# Editing a nanobody against an MBL fold metallo-hydrolase

The starting design is a 114-residue nanobody that sits mainly against loops of its target, an MBL fold metallo-hydrolase from Thermodesulfobium. Nothing here is measured: all structures and binding outcomes are computed.

Starting nanobody: QVQLQESGGGLVQAGGSLRLSCAASGSVTSNNPMGWYRQAPGKQREFVAISRIDRTLYAGSVKGRFTISRDNAKNTVYLQMNSLEPEDTAVYYCNVDMYTGDYWGQGTQVTVSA

Target: MEIKTFSVGIFAANCYIVEFDNKGVAIIDPGDEEDKISKELDGKNLKWILLTHGHADHIMGVNSLKNKYNPKVIASIKEKEIIENPELNLSKQFGFSYRVSADLYVQEGIINLDDYRVQILETPGHTPGSVIYIIENYMFTGDTLFKDSIGRTDLPGGDKISMKKTLEKLYKIETDYTVLPGHGPSTSLKYEQKNNPYFFLDL

In silico complex, binder last:
């Protein structure tokens, strides 16, 4: 499994292109710049789009990629209202009316992308339907956990109490993962459990 | 800790020009979006323009009249406002997005007289 990272759009959202050994591809959070993404897909089979949450800077490449490659779009059932509503996904305030529909709505548990196991953690706080995807030793945290920080909870649908519970859940994970966040550099879960002040602060 | 210092507001006649500037201190880098919002009396704060590295985004109401630019070495963002209209009268706020939350300047008044 190979992963390429692109920082896309005005808000520098991280888009992850995951190529499996069978040449199937999943994209996590195609936020913008679909032309750049398409160049990386030459000769490859884009089968899935996985959304960590529904804010505009993580979803605004979905519809173009859907029209071009016809992948299955996957999102949390608890994020459906946000991805479908330009006011809630915050695209409207920047002059867009962008909306997305998922083809498969998921909840906490395990799904399979062909033979590849994807674990889904529900991690509310930044948005009500924020999720983390775990594939092999990689943890795609969206805007829940960053290096030395966390996602903000003050936007519509954000909630400090939910984020605190989410962080307690993440703190209890004993397996180390490479953390691939929605913004900023990669990190590891053990590093963040030890060093990230938000694991120890009252929110 | 981030501090934002705005300047350049004032009174101008319709059709005139003003240039706003905002210097950021602290841990801000060129990868943090910086820009301008405005709030007219009795209205909600609205987006004007944002810049990150070499990317820009404008509100439809100002596109073609306003130009945002950025000196990344000085962590300073500028807003060149041309062809000003009375509807542009507002307090203009500098903003930086640190992804954990926003930081805001104190605001600078722009008044466009008929």
């Amino acid at each position: 499994m190979e992963i390429k990272t692109f920082s896309v759009g005005i808000f520098a959202a991280n888009c992850y292109i995951v190529e499996f050994d069978n040449k199937g591809v999943a994209i996590i959070d195609p936020g913008d710049e679909e032309d750049k993404i398409s160049k990386e897909l030459d000769g490859k089979n884009l089968k899935w789009i996985l959304l960590t949450h529904g804010h505009a800077d993580h979803i605004m490449g979905v519809n173009s990629l859907k029209n071009k490659y016809n992948p299955k779009v996957i999102a949390s059932i608890k994020e459906k209202e946000i991805i479908e509503n330009p006011e809630l996904n915050l695209s409207k305030q920047f002059g867009f009316s962008y909306r997305v529909s998922a083809d498969l709505y998921v909840q906490e548990g395990i799904i399979n992308l062909d033979d590849y196991r994807v674990q889904i953690l529900e991690t509310p706080g930044h948005t009500p339907g924020s999720v983390i995807y775990i594939i092999e030793n990689y943890m795609f945290t969206g805007d829940t956990l960053f290096k030395d920080s966390i996602g903000r909870t003050d936007l519509p649908g954000g909630d400090k109490i939910s984020m605190k519970k989410t962080l307690e859940k993440l703190y209890k994970i004993e397996t180390d993962y490479t953390v691939l966040p929605g913004h900023g550099p990669s990190t590891s879960l053990k590093y963040e459990q030890k060093n990230n002040p938000y694991f120890f602060l009252d929110l | 800790q981030v501090q934002l210092q705005e300047s350049g507001g004032g009174l101008v006649q319709a059709g005139g020009s003003l240039r706003l500037s905002c210097a950021a201190s602290g841990s801000v880098t060129s990868n943090n979006p910086m820009g301008w919002y405005r709030q007219a009396p009795g209205k909600q704060r609205e987006f004007v323009a944002i810049s990150r590295i070499d990317r820009t985004l404008y509100a439809g109401s100002v596109k073609g009249r306003f130009t945002i630019s950025r000196d990344n070495a000085k962590n300073t963002v500028y807003l060149q406002m041309n062809s000003l209209e009375p509807e542009d009268t507002a307090v203009y706020y500098c903003n930086v997005d640190m992804y954990t939350g926003d930081y805001w300047g104190q605001g600078t008044q722009v008044t466009v007289s008929a």

Numbering runs sequentially along each chain, without an antibody scheme. The binder's P33 (CDR1), I50, R52 and R55 (CDR2), and Y99 (CDR3) gather around the target loop from G9 to A12. Binder F47 and L57 rest against target F94, while binder R55 and D102 form salt bridges with target E33 and R152, respectively.

Each candidate is made from, and compared with, the parent sequence, meaning the best design so far.

## Candidate 1

Problem: Binder R52 hydrogen-bonds to the backbone of target G9 and I10, R55 pairs with target E33, and T100 grazes target S149, I150 and R152. Will the target be bound less tightly after R52->A + R55->F + T100->W?

Solution: Yes, far less tightly, by prediction. No reliable pose emerges. Losing both arginines' polar contacts is a plausible cause, though the bulky tryptophan may contribute.

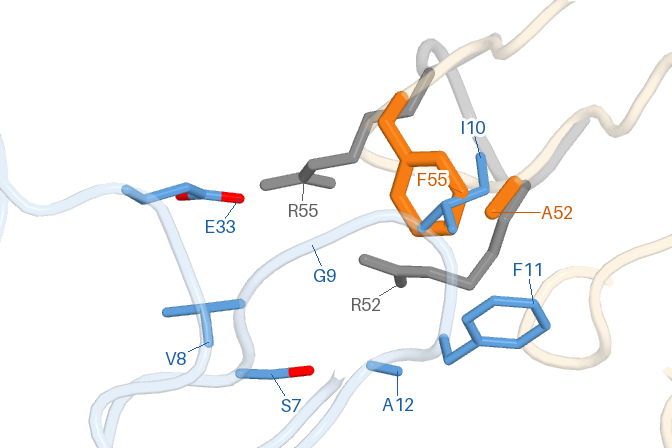
R52->A and R55->F, overlaid on the parent's pose, with old side chains gray, new ones orange, and target residues including G9, I10 and E33 blue. Here and below, any dashes link polar atoms that lie close in one sampled model; the description keeps to bonds found in a majority of the models.

## Candidate 2

Problem: Binder Y99 touches target F11 and H183 and hydrogen-bonds to the F11 backbone, while D102 pairs with target R152. Can the Y99->Q + T100->N + D102->Y variant out-bind the parent sequence?

Solution: No, it is predicted to fall far short. Its placement is uncertain, perhaps because CDR3 gives up an aromatic ring and a salt bridge together.

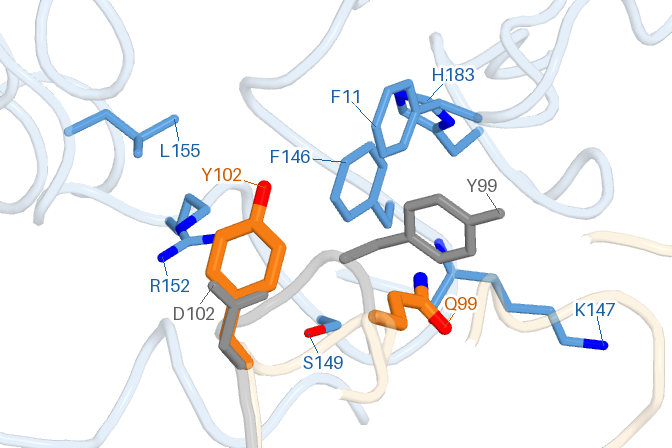
Y99->Q and D102->Y, overlaid on the parent's pose near target F11, R152 and H183.

## Candidate 3

Problem: Binder L57 lies against target F94 and F96. How would binding shift if the binder took on L57->F?

Solution: It would be expected to weaken sharply. No dependable complex is found. Both side chains are hydrophobic, so the larger, rigid ring may simply not fit.

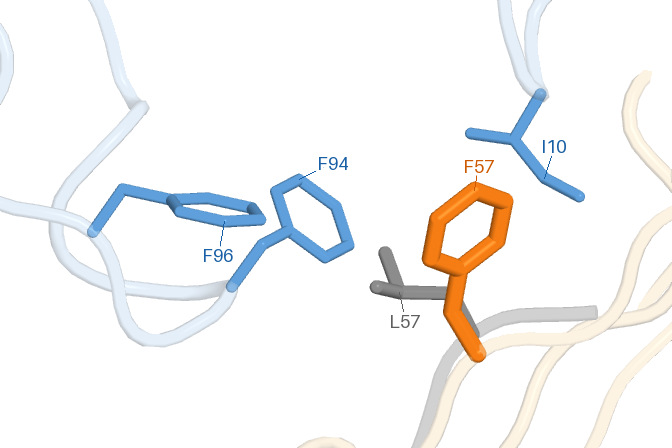
L57->F, overlaid on the parent's pose beside target I10, F94 and F96.

## Candidate 4

Problem: Binder P33 rests on target F11. Will the target be bound less tightly after P33->I?

Solution: No, it is predicted to be bound more tightly, and the edit is kept. I33 still meets F11, while binder R55 gains target G9 and binder Y99 gains target F146 and G184. Replacing rigid proline with a branched hydrophobic residue may let neighboring loops settle better.

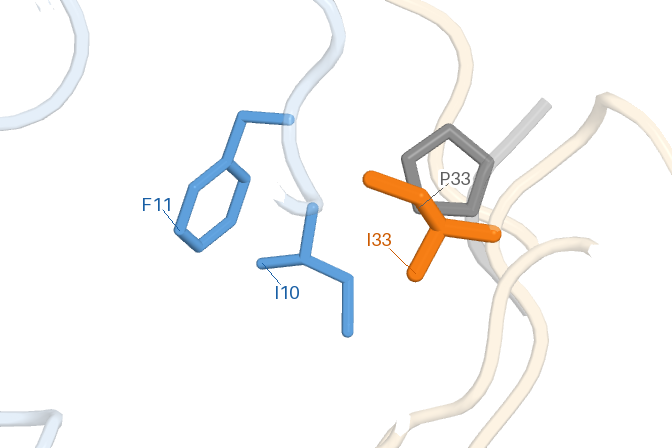
P33->I beside target I10 and F11.

## Candidate 5

Problem: Binder Y99 now nestles against target F146, H183 and G184. Can the Y99->N variant out-bind the parent sequence?

Solution: No, its computed binding falls far short. N99 holds no lasting contact, and binder T100 loses touch with target F146. A small polar amide probably cannot replace the ring's broad surface.

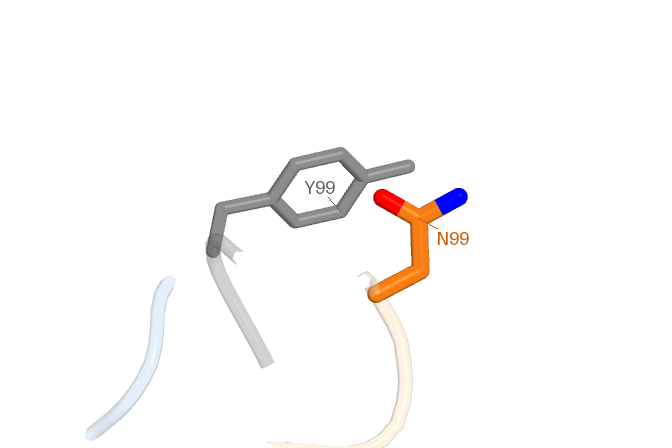
Y99->N, with the parent overlaid on the new pose and no target residue close enough to draw.

## Candidate 6

Problem: Binder D54 has no stable contact, G101 brushes target R152, and D102 pairs with that arginine. How would binding shift with D54->E + G101->P + D102->E?

Solution: It is predicted to weaken greatly. E102 keeps the salt bridge, E54 and P101 make no lasting contact, and binder L57 gains target I10. These contacts do not explain the drop, though proline might strain CDR3.

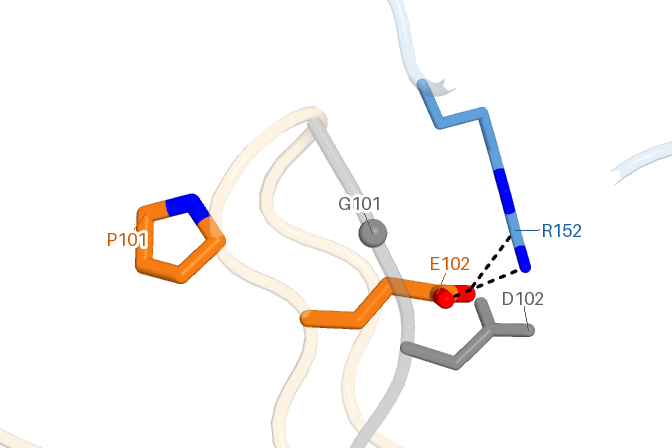
D102->E and G101->P near target R152.

## Candidate 7

Problem: Binder S51 skims target I10, R52 grips the backbone there, and Y99 lies against target F146, H183 and G184. Will the target be bound less tightly after S51->H + R52->G + Y99->F?

Solution: Yes, much less tightly in the prediction, which yields no trustworthy pose. Glycine cannot supply arginine's side-chain contacts, a likely cost, but the effects of the three edits cannot be separated.

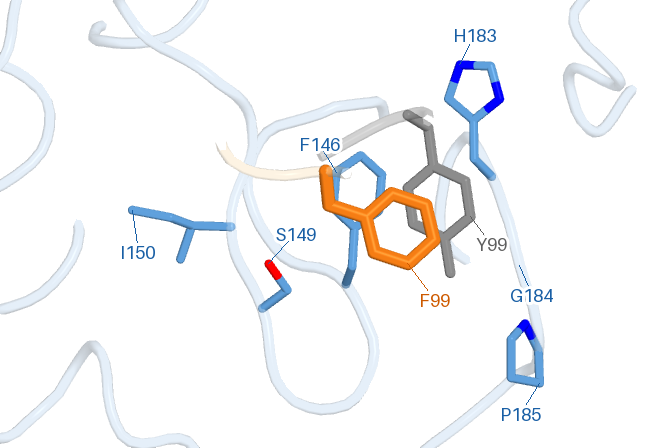
Y99->F among target residues including F146, H183 and G184.

## Candidate 8

Problem: Binder R55 lies along target G9 and I10 and pairs with E33. Can the R55->I variant out-bind the parent sequence?

Solution: No, its modelled binding is far weaker. I55 retains only the I10 contact, suggesting that a long, positively charged side chain suits this spot near the acidic E33.

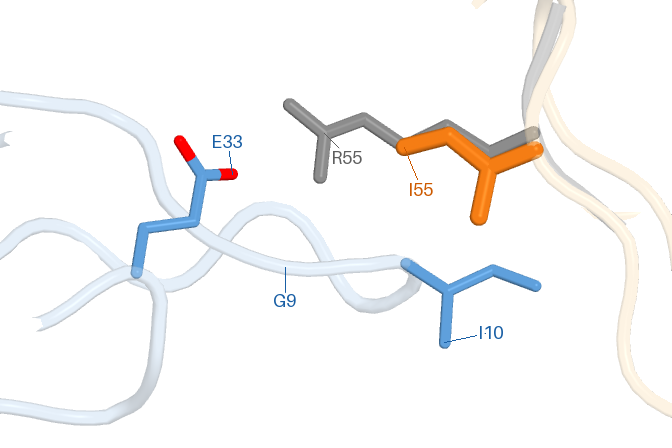
R55->I beside target G9, I10 and E33.

## Candidate 9

Problem: Binder I53 has no regular partner, R55 meets target G9, I10 and E33, and D97 grazes target R152. How would binding shift with I53->L + R55->K + D97->L?

Solution: It is predicted to strengthen, and all three edits carry forward. L97 reaches target F11, while L53 stays off the interface. K55 keeps G9 and I10 but shows no salt bridge here, and binder L57 loses target F96. Extra hydrophobic cover for F11, with positive charge preserved at 55, may explain the gain, though no edit is isolated.

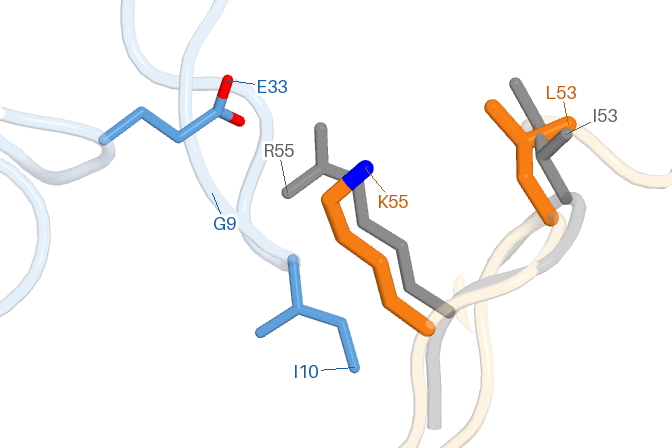
R55->K and I53->L with target G9, I10 and E33.

## Candidate 10

Problem: Binder T56 only brushes target I10. Will the target be bound less tightly after T56->I?

Solution: No, about equally tightly by prediction, so the parent sequence stays. I56 remains marginal, and binder L57 regains target F96. The position seems too peripheral to reward added hydrophobicity.

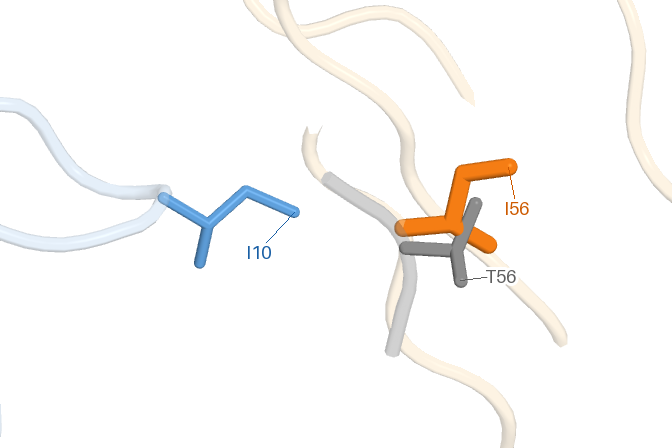
T56->I near target I10.

## Candidate 11

Problem: Binder I33 and L97 both touch target F11, and Y99 meets target F146, H183 and G184. Can the I33->L + L97->V + Y99->D variant out-bind the parent sequence?

Solution: No, it is computed to fall far short. L33 touches target I10 and F11, but V97 loses its hold and D99 merely skims target S149. The shorter CDR3 side chains probably surrender too much packing.

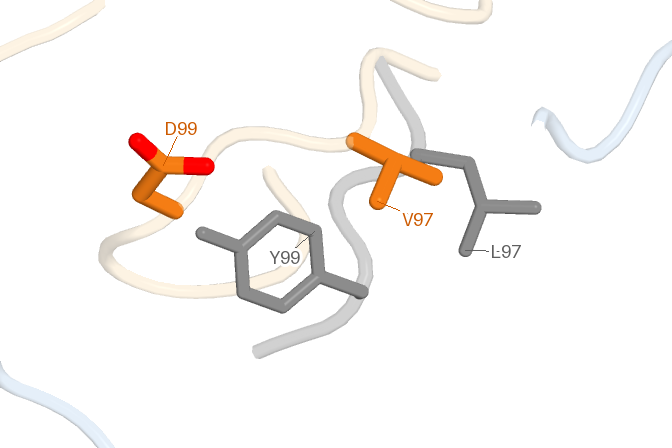
Y99->D and L97->V, with the parent overlaid on the new pose and no target residue within drawing range.

## Candidate 12

Problem: Binder S30, in CDR1, makes no persistent target contact. How would binding shift with S30->A?

Solution: It would be expected to stay about level, and the edit is not kept. Binder L57 regains target F96, but A30 finds no partner, which likely explains the indifference.

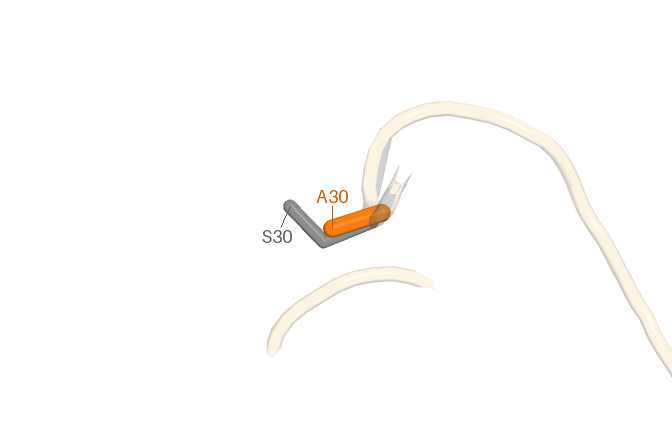
S30->A, with no target residue near enough to show.

## Candidate 13

Problem: Binder L97 leans on target F11. Will the target be bound less tightly after L97->P?

Solution: Yes, the prediction is for looser binding. P97 loses F11 and binder Y99 loses target G184, although binder L57 recovers target F96. Leucine's contact appears useful, but proline could also distort CDR3.

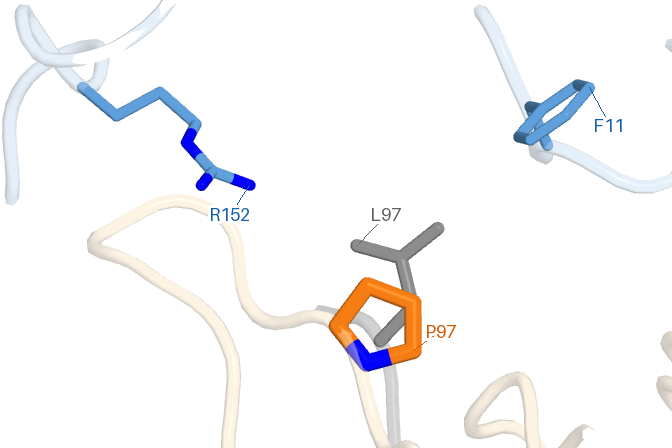
L97->P with target F11 and R152.

## Candidate 14

Problem: Binder I33 and L97 cover target F11, while Y99 rests on target F146, H183 and G184. Can the I33->G + L97->E + Y99->A variant out-bind the parent sequence?

Solution: No, predicted binding is far poorer. The binder cannot be placed with confidence, plausibly because three packing side chains become tiny or charged at once.

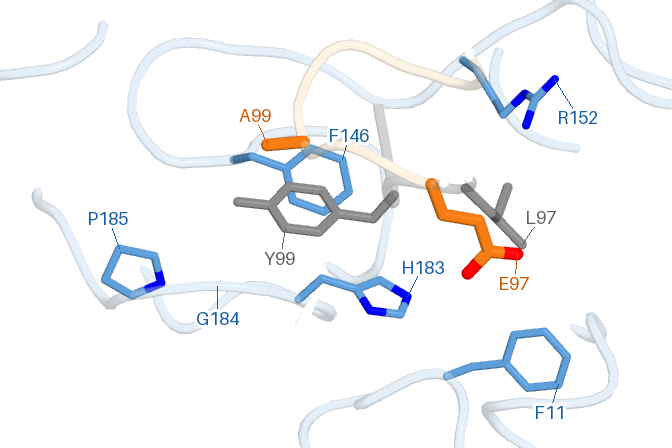
Y99->A and L97->E, overlaid on the parent's pose near target F11, F146, R152 and H183.

## Candidate 15

Problem: Binder N32, D54 and M98, one in each CDR, all lack stable target contacts. How would binding shift with N32->D + D54->E + M98->R?

Solution: It is predicted to strengthen, and all three edits are kept. D32 and E54 remain unengaged, and R98 only grazes the like-charged target R152. The contacts do not account for the gain.

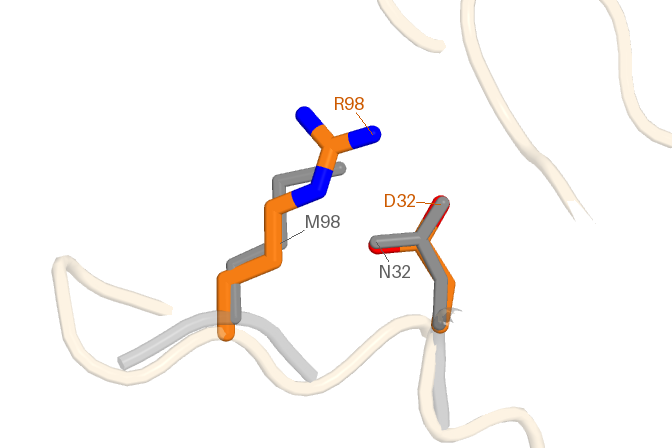
M98->R and N32->D, with no target residue close enough to appear.

## Candidate 16

Problem: Binder S51 lightly touches target I10. Will the target be bound less tightly after S51->G?

Solution: No, modelled binding is about equal, and the parent sequence stands. G51 still skims I10, while binder R52 loses target A12. The serine side chain apparently adds little.

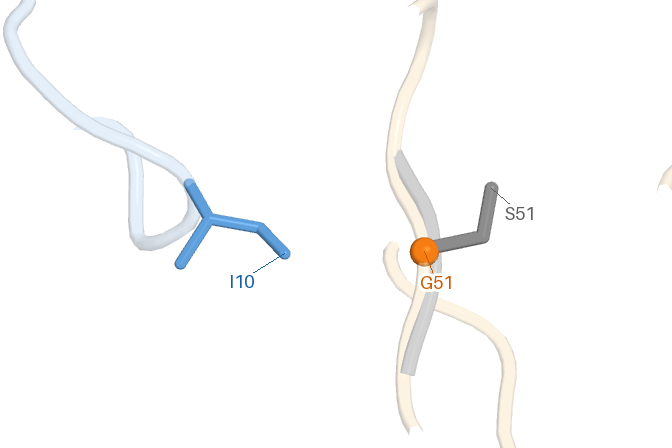
S51->G near target I10.

## The resulting design

Candidate 15 is the best overall, with far better predicted binding than the start and a confidently modelled interface. It carries N32->D + P33->I + I53->L + D54->E + R55->K + D97->L + M98->R.

Final nanobody: QVQLQESGGGLVQAGGSLRLSCAASGSVTSNDIMGWYRQAPGKQREFVAISRLEKTLYAGSVKGRFTISRDNAKNTVYLQMNSLEPEDTAVYYCNVLRYTGDYWGQGTQVTVSA

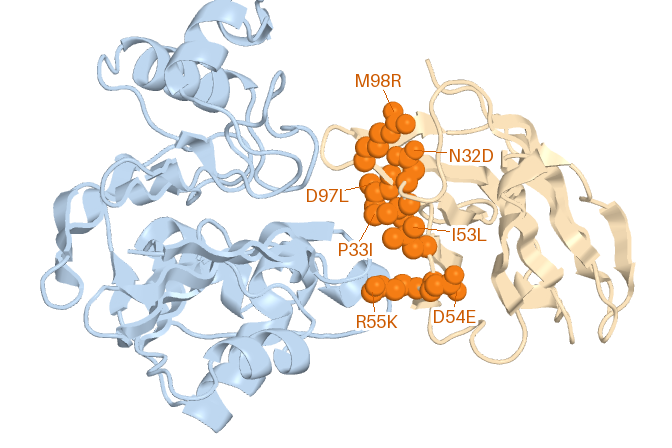
The final complex, with the target pale blue, the binder pale orange, and side chains that differ from the start as orange spheres.

## What does this target want from a binder?

The predictions favor aliphatic side chains around target I10 and F11, supplied by binder I33, I50 and L97, with R52 hydrogen-bonding to that loop's backbone. R52 is only ever replaced alongside other edits, so its importance is inferred. Binder position 55 appears to need length and positive charge, and in the final model K55 does form a salt bridge with target E33.

Elsewhere, they favor binder Y99 against target F146, H183 and G184, and binder L57 with framework F47 against target F94. Binder D102 pairs with target R152, though its contribution is never isolated.

The predictions argue against phenylalanine at binder position 57, isoleucine at 55, proline at 97, and small or polar non-aromatic replacements at 99. The single edits tried at peripheral positions 30, 51 and 56 make little computed difference.